A tyrosine on one helix of the target sits between a hydrophobic patch and an acidic neighbor, offering a binder both an aromatic face and a hydroxyl. The target is a ribosomal protein S18 acetylase RimI-like enzyme from Bacteroidota, and the binder was a nanobody. Every structure and outcome described here was computed, not measured.

Target sequence: MVLVEATAQQFPIIRELAYKIWPHTYGATHSQESLDYMLGTFYALSALEQQKEQGHVFILAQKADTFIGFVSYELHAEGSLATKIHKLYVLPEVQGTGVGKALVAYVIHQAKVHHDTTLYLNVNKQNSAISFYKKNGFEIIKDIVIDIGAGFIMDDYVMELIL

Starting nanobody: QVQLQESGGGLEQPGGSLRLSCATSGVIFGFLILGWYRQAPGKQRELVATFAYDGSTKYADFVEGRFTISRDNAKNTVYLQMNGLRPEDTAVYYCHAVRLDPADESARQYWGQGTQVTVSS

The predicted pose of the binder on its target:
Amino acid sequence: MVLVEATAQQFPIIRELAYKIWPHTYGATHSQESLDYMLGTFYALSALEQQKEQGHVFILAQKADTFIGFVSYELHAEGSLATKIHKLYVLPEVQGTGVGKALVAYVIHQAKVHHDTTLYLNVNKQNSAISFYKKNGFEIIKDIVIDIGAGFIMDDYVMELIL
Amino acid sequence: QVQLQESGGGLEQPGGSLRLSCATSGVIFGFLILGWYRQAPGKQRELVATFAYDGSTKYADFVEGRFTISRDNAKNTVYLQMNGLRPEDTAVYYCHAVRLDPADESARQYWGQGTQVTVSS
């Protein structure tokens, strides 16, 4: 398995992965229409390009000729000594095989090399990945609940790893 | 950053009408939810009406069919048409917007400064 930094020309691969993964991760709590709207907004190629221009780094995980997951992170988030993981997604069929751990380990290494002291992320409370993050030394440090009306609730944890 | 500016408040008699407007500094395209809230003196802010990305609307029970939320995407403006006004509708009315944030896969809320609606008793 190889980890490679994605070029802008590879952003369609990231979009394709997100479209495959999101229904499995969020389909129990979101309608297909809602997922399509969010995916179309969050993974528009222009949105990914803007994130890259803002300093987000995208790393693809590749097994043989197949891309199987990705992470995006930002060093010195908000001018701090904290690295933020913005996105971490692994194809359902290879979850539990160490791909997510390898992607997080890569980000931890980059954070240390660039002198950040913590790593943090937001994760939906219904996301099964919370147990994965706990096994990798992350702790819940904040509860974010936003009732935005019309039946939409943003219900996340902030999780942190001290490096 | 999105800015919201309400207008159209004022003094009205019971049974009268007002139309509130909320001008947005950004395009309405990409908003998940647009809405109106109100806050009377000594009370908590409460939902009045919402307009969701899919065109669906919701109204608080106290509206009782008297108010209508709408939007004009070309003008980046949200409206609240208020008919059959009652003294209990007296409050500061706030425009509310929720926009998706692709970088964080999240949403941001924005609030206007409010416009006073007063219905004489």
């Amino acid at each position: 398995m190889v980890l490679v930094e994605a070029t802008a020309q590879q952003f369609p691969i990231i979009r394709e992965l997100a479209y495959k993964i999101w229904p499995h991760t969020y389909g129990a709590t979101h309608s297909q229409e809602s997922l399509d709207y969010m995916l179309g907004t969050f993974y528009a190629l222009s949105a990914l390009e803007q994130q890259k221009e803002q300093g987000h780094v995208f790393i693809l995980a590749q097994k043989a000729d197949t891309f199987i997951g990705f992470v995006s992170y930002e060093l010195h988030a908000e001018g701090s000594l904290a690295t933020k993981i913005h996105k971490l997604y692994v194809l359902p069929e290879v979850q539990g095989t160490g791909v997510g751990k390898a992607l997080v380990a890569y980000v931890i290494h980059q954070a240390k090399v660039h002198h950040d002291t913590t790593l943090y992320l937001n994760v939906n409370k219904q996301n099964s990945a919370i147990s994965f993050y706990k096994k990798n030394g992350f702790e819940i440090i904040k509860d974010i609940v936003i009732d935005i009306g019309a039946g939409f609730i943003m219900d996340d944890y902030v999780m942190e790893l001290i490096l | 950053q999105v800015q919201l500016q309400e207008s159209g408040g004022g003094l009205e008699q019971p049974g009268g009408s007002l139309r509130l407007s909320c001008a947005t500094s950004g395009v309405i395209f990409g908003f998940l939810i647009l809405g109106w809230y109100r806050q009377a003196p000594g009370k908590q802010r409460e939902l009045v009406a919402t307009f969701a990305y899919d065109g669906s609307t919701k109204y608080a029970d106290f509206v009782e069919g008297r108010f209508t939320i709408s939007r004009d995407n070309a003008k980046n403006t949200v409206y609240l048409q208020m008919n059959g006004l009652r003294p209990e509708d007296t409050a500061v009315y706030y425009c509310h917007a929720v926009r998706l944030d692709p970088a964080d896969e999240s949403a941001r809320q924005y609030w206007g400064q409010g416009t006073q609606v007063t219905v004489s008793s």

Numbering is sequential along each chain, not by an antibody scheme, and all replacements were in the binder. Initially, binder CDR1 and CDR2 lay against that tyrosine, target Y37, and the region around target I148 to F152. CDR3 reached past target F42 to K84, H86 and K87. The starting nanobody served as the first lead.

## Mutant 1: four CDR3 positions

P102->F/A103->S/E105->Y/S106->I was predicted to be severely damaging. The model could not place the mutant with confidence. Binder P102 had rested on target F42 and A47, while E105 had formed a salt bridge with target K87 and hydrogen bonds with Y43 and Y89. Tyrosine lacks the charge for that bridge, but no single replacement could be blamed.

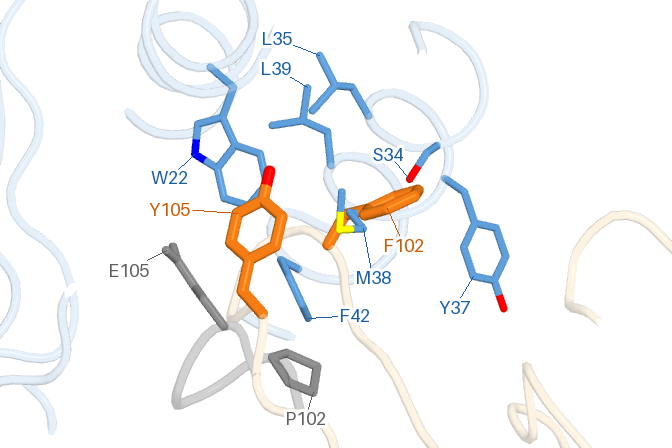
E105->Y and P102->F overlaid on the earlier pose near target W22, Y37, M38 and F42, with old side chains gray, new ones orange and target residues blue. These views use one predicted model apiece and draw its polar contacts as dashes; a bond that most other predictions lack is treated as absent in the text.

## Mutant 2: tryptophan in CDR1

L32->W greatly reduced predicted binding. The leucine had lain against target Y37, and the mutant had no reliable pose. The larger indole may not have fitted among these particular neighbors.

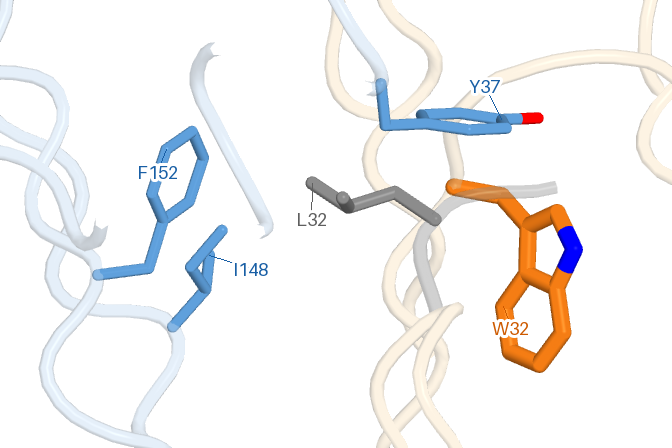
L32->W near target Y37, I148 and F152.

## Mutant 3: exchanging basic residues

R108->K left predicted binding essentially unchanged and was not retained. Neither side chain at this CDR3 position touched the target consistently, and the charge was conserved. Binder D54 lost its proximity to the like-charged target E33, without evident benefit.

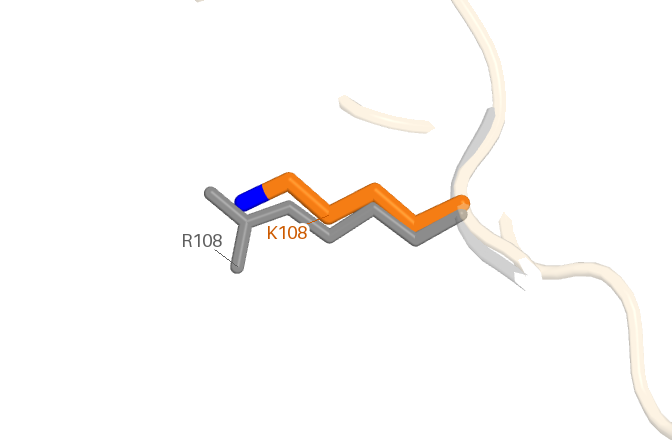
R108->K, with no target residue close enough to draw.

## Mutant 4: an acid in CDR3

With P102->E, the nanobody was far less likely to bind, by the model. No dependable pose emerged. Proline had covered target F42 and A47 while its backbone hydrogen-bonded to K87. Glutamate probably suited that nonpolar surface poorly and removed a restraint on the loop.

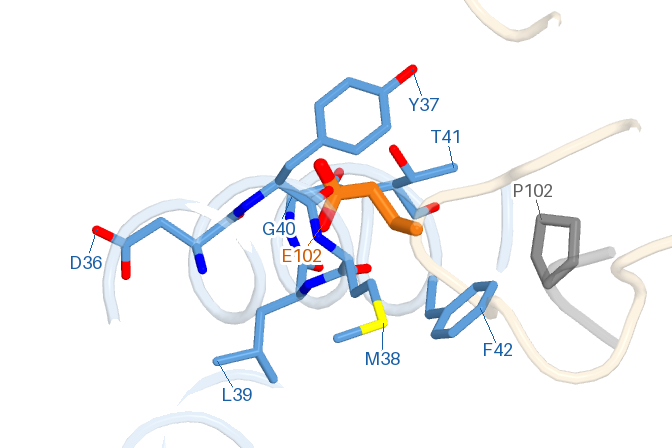
P102->E overlaid on the earlier pose near target Y37, M38, T41 and F42.

## Mutant 5: the CDR1 glycine

The modelled interaction got much weaker with G30->L. Glycine had grazed target Y37, whereas leucine found no stable partner. Binder L100 also lost target M38, and P102 lost A47. The loop may have needed glycine's small size or backbone freedom.

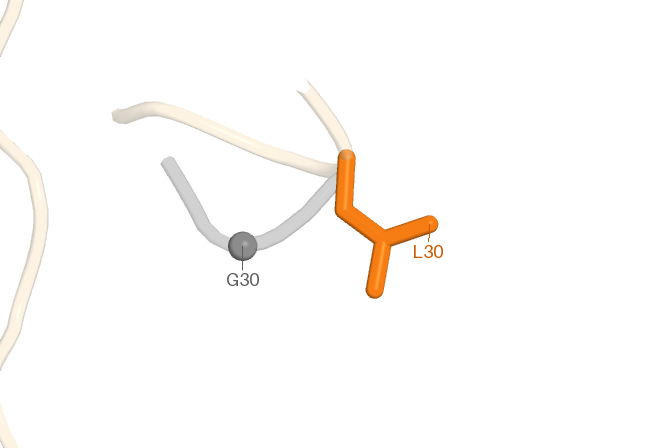
G30->L with the old binder overlaid on the new pose and no target residue close enough to draw.

## Mutant 6: CDR1 and CDR3 together

F29->S/R108->K improved predicted binding, and this mutant became the current lead. Neither position had a persistent target contact before or after, so contacts did not explain the gain. Because R108->K alone had been neutral, the CDR1 serine was the likelier contributor.

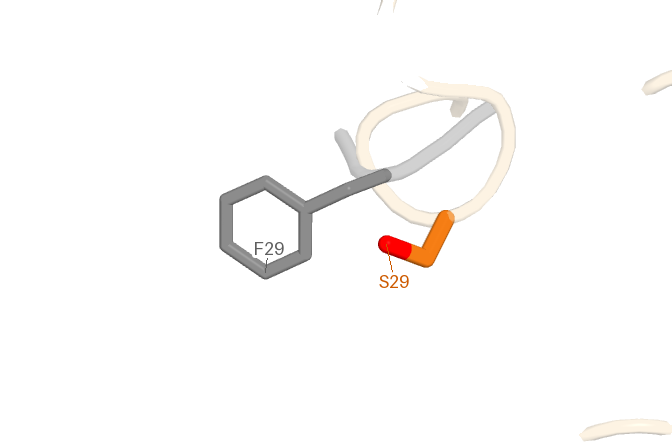
F29->S, with no target residue in drawing range.

## Mutant 7: position 32 in a new background

L32->W, now added to the serine-bearing lead, was predicted to be very harmful. Leucine's contact with target Y37 vanished, and tryptophan made no lasting one. Binder I33 also came away from target G149, A150 and F152, suggesting that the bulky ring disturbed this CDR1 arrangement.

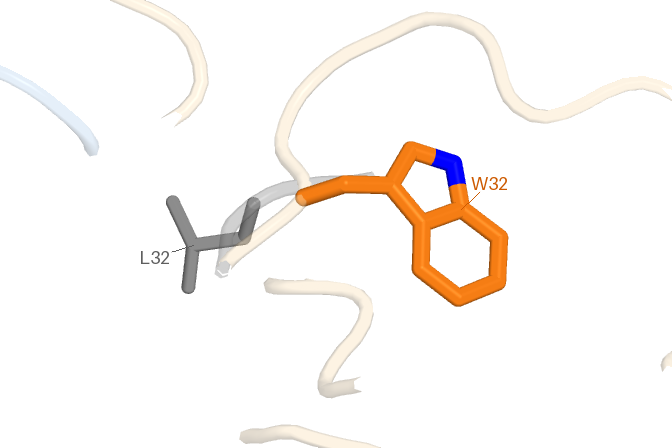
L32->W with the old binder overlaid on the new pose and no target residue near enough to show.

## Mutant 8: isoleucine in CDR3

R99->I was predicted to be advantageous and was carried forward. Neither residue engaged the target steadily. Elsewhere, binder Q109 gained a hydrogen bond to the backbone of target D147, while I33 lost target G149 and L100 lost M38. The benefit was presumably indirect, perhaps through the shape of CDR3.

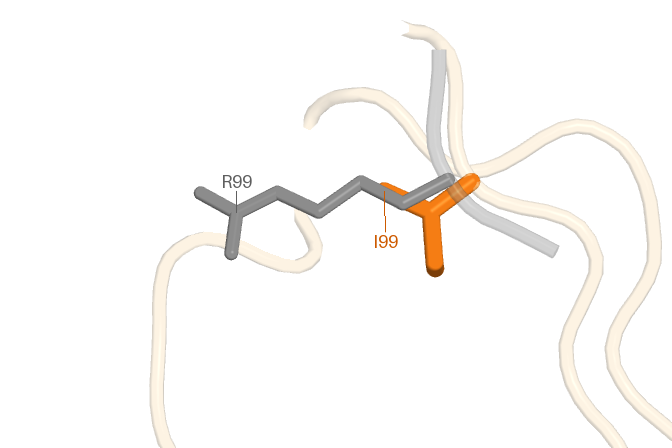
R99->I, with no target residue close enough to draw.

## Mutant 9: all three loops

Predicted binding fell sharply with F31->Y/Y53->I/D54->Y/A107->P. Binder position 31 lost its backbone hydrogen bond to target Y37, and I53 only brushed the ring that Y53 had lain against. New packing of binder Y54 on target Y37, and of P107 on I148, apparently did not compensate.

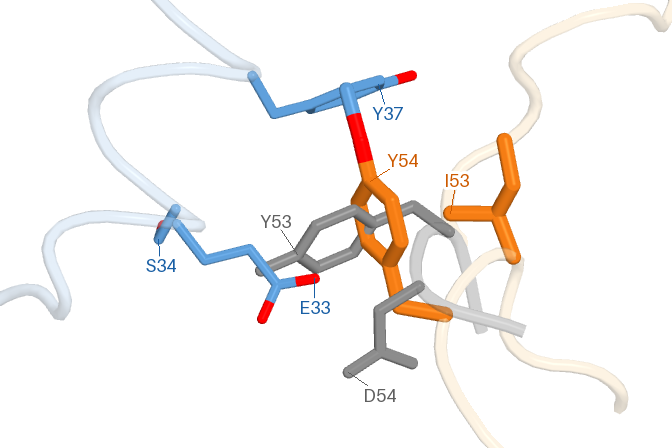
D54->Y and Y53->I beside target E33, S34 and Y37.

## Mutant 10: CDR1 and CDR3 again

F31->W/L32->T/H96->N/E105->D made the modelled interaction far weaker. The pose shifted: binder W31 packed on target Y37, I148 and F152 but lacked the earlier backbone hydrogen bond. Binder position 96 lost target G149, and A103 lost its hydrogen bond to H86. D105 kept glutamate's polar bonds, so retaining those was not sufficient.

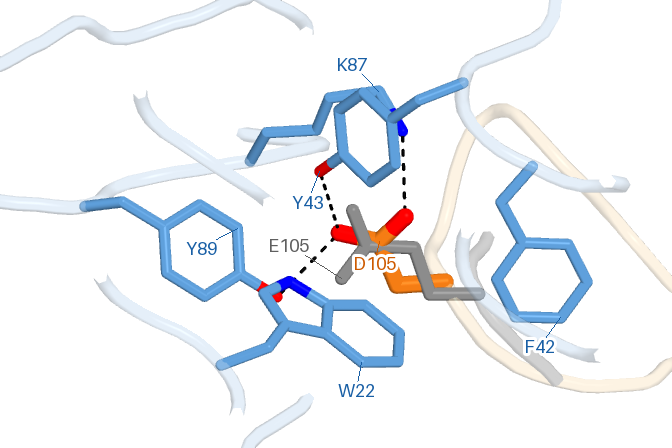
E105->D among target W22, F42, Y43, K87 and Y89.

## Mutant 11: leucines, tyrosine and valine

S29->L/F31->L/D54->Y/S106->V was much less likely to bind, by the model. Binder Y54 removed the like-charge pairing with target E33, hydrogen-bonded to its backbone and packed on S34 and Y37. However, L29 traded serine's backbone hydrogen bond to target Y37 for contact with T41, and V106 left target M154. Which loss mattered was unclear.

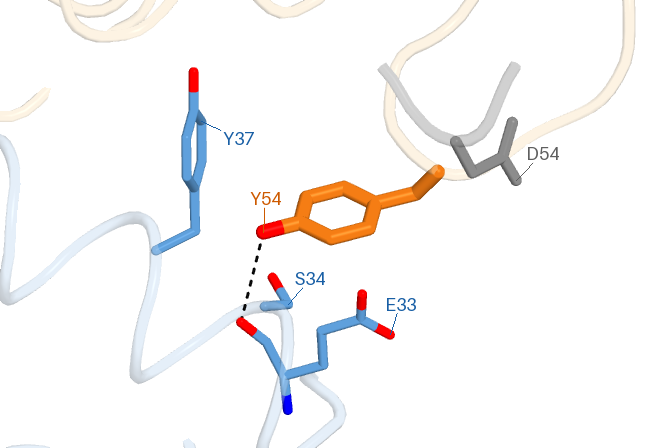
D54->Y near target E33, S34 and Y37, with the old binder overlaid on the new pose.

## Mutant 12: CDR1 and CDR2 together

The modelled interaction got stronger with F31->V/L32->W/A52->R/Y53->F, and all four were carried forward. Binder L32 had by then lost steady contact, but W32 lay across target S34, Y37 and M38. Binder F53 extended its packing from target Y37 to E33 and S34, V31 preserved the backbone hydrogen bond to Y37, and L100 regained M38. Binder R52 made only glancing contacts.

Tryptophan had twice been predicted harmful alone. Its altered surroundings, perhaps the smaller V31, may have let the indole reach the helix, though no replacement could be credited individually.

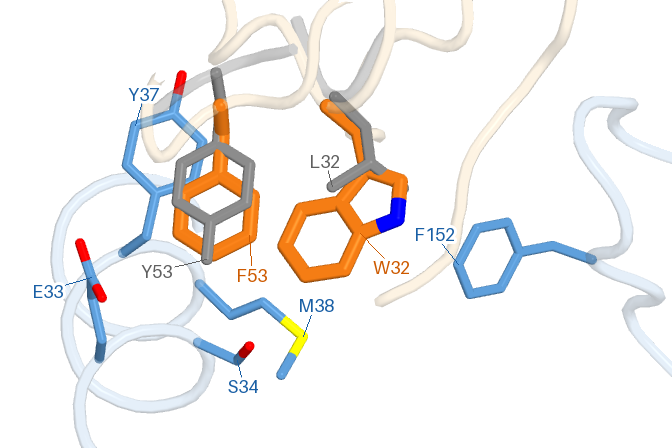
Y53->F and L32->W with target E33, S34, Y37, M38 and F152.

## Mutant 13: around the tryptophan

V31->F/I33->S/F53->Y/I99->L reduced predicted binding. Binder I33 had packed on target A150 and F152, whereas the small, polar serine scarcely reached A150. Binder Y53 lost phenylalanine's contact with target E33. Thinner packing was a plausible cause, since contacts at positions 31 and 99 did not change.

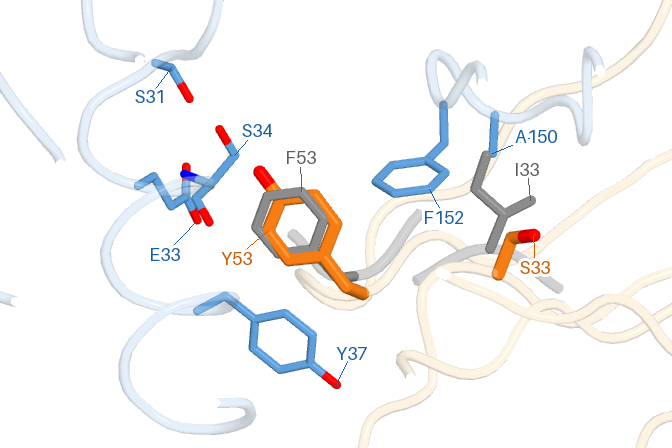
F53->Y and I33->S near target E33, S34, Y37, A150 and F152.

## Mutant 14: rearranging charges

G30->E/L100->R/E105->D/Q109->L was predicted to be highly damaging. The model found no convincing placement. Binder L100 had nestled among target Y37, M38, T41 and F42, probably a poor home for arginine's charge. Leucine at 109 could not supply glutamine's side-chain hydrogen bonding either, but the causes were inseparable.

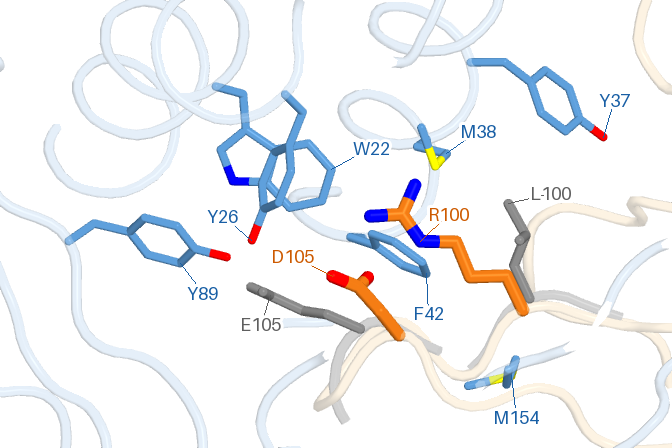
E105->D and L100->R overlaid on the earlier pose near target W22, Y37, M38, F42 and Y89.

## Mutant 15: revisiting CDR1

Under S29->F/V31->F/W32->L/R52->L, predicted binding was greatly reduced. Binder L32 gave up tryptophan's contacts with target S34, Y37 and M38 and only skimmed I148. Binder Q109 also lost its bond to target D147. F29 gained packing on target T41 and A47, evidently too little to offset such losses.

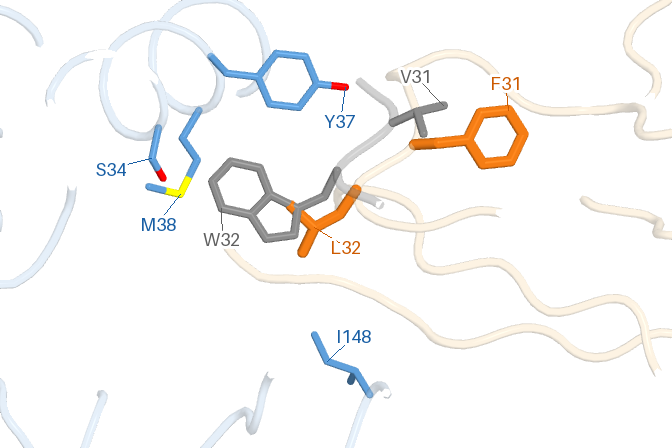
W32->L and V31->F near target S34, Y37, M38 and I148.

## Mutant 16: serine at 105

E105->S alone was predicted to be very harmful. Serine still touched target W22 and F42, but the hydrogen bonds to Y43 and Y89 and the salt bridge to K87 disappeared. This pocket appeared to need a carboxylate with enough reach to meet the lysine and the tyrosine hydroxyls.

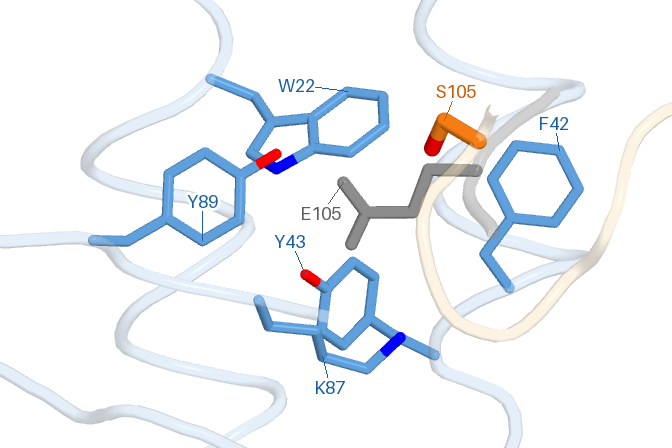
E105->S among target W22, F42, Y43, K87 and Y89.

## Mutant 17: moving the CDR2 aromatic

G30->V/F53->A/D54->Y/H96->E left the modelled interaction much weaker. Binder Y54 covered target E33, S34 and Y37, as F53 had, but W32 lost target S34 and M38. Binder E96 made only faint contact where histidine had rested on target G149. An aromatic at 54 did not appear to substitute for one at 53, although the other replacements clouded the comparison.

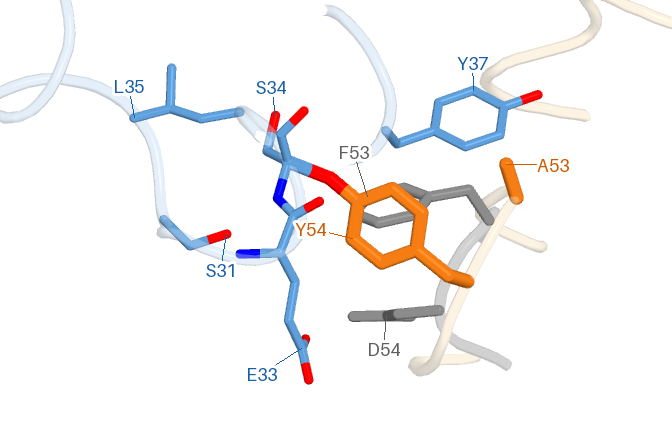
D54->Y and F53->A beside target E33, S34 and Y37.

## What the target asks of a binder

Mutant 12 was the best design overall, far more likely to bind than the starting nanobody, by the model, and its interface was confidently predicted. It carried F29->S/F31->V/L32->W/A52->R/Y53->F/R99->I/R108->K.

Final sequence: QVQLQESGGGLEQPGGSLRLSCATSGVISGVWILGWYRQAPGKQRELVATFRFDGSTKYADFVEGRFTISRDNAKNTVYLQMNGLRPEDTAVYYCHAVILDPADESAKQYWGQGTQVTVSS

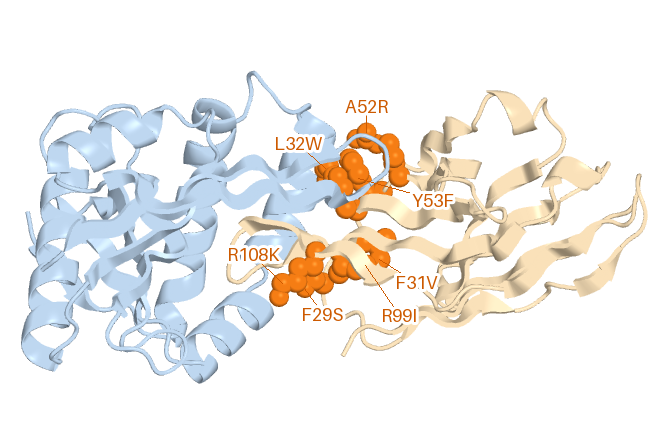
The final complex, with the target pale blue, the binder pale orange and side chains that differ from the start as orange spheres.

The predictions favored a CDR3 with glutamate at 105 for target K87, Y43 and Y89, and proline at 102 over target F42 and A47. Hydrophobic L100 met target Y37 through F42, while D104 paired with target K84 and H86, though D104 was never varied.

Against the helix bearing target Y37, they favored binder W32 and F53, with tryptophan helpful only as part of the set that included V31 and R52. Binder I33, H96, V98 and Q109 covered the stretch from target D147 to F152, mostly by packing, with Q109 adding a hydrogen bond. Binder S29 and I99 appeared to help indirectly.

The predictions argued against enlarging binder G30, putting an acid at 102 or removing the carboxylate at 105. Tyrosine at 54 relieved the like-charge pairing with target E33, but appeared only in multiple mutants with much weaker predicted binding. Added local contacts were a poor guide when established ones were lost elsewhere.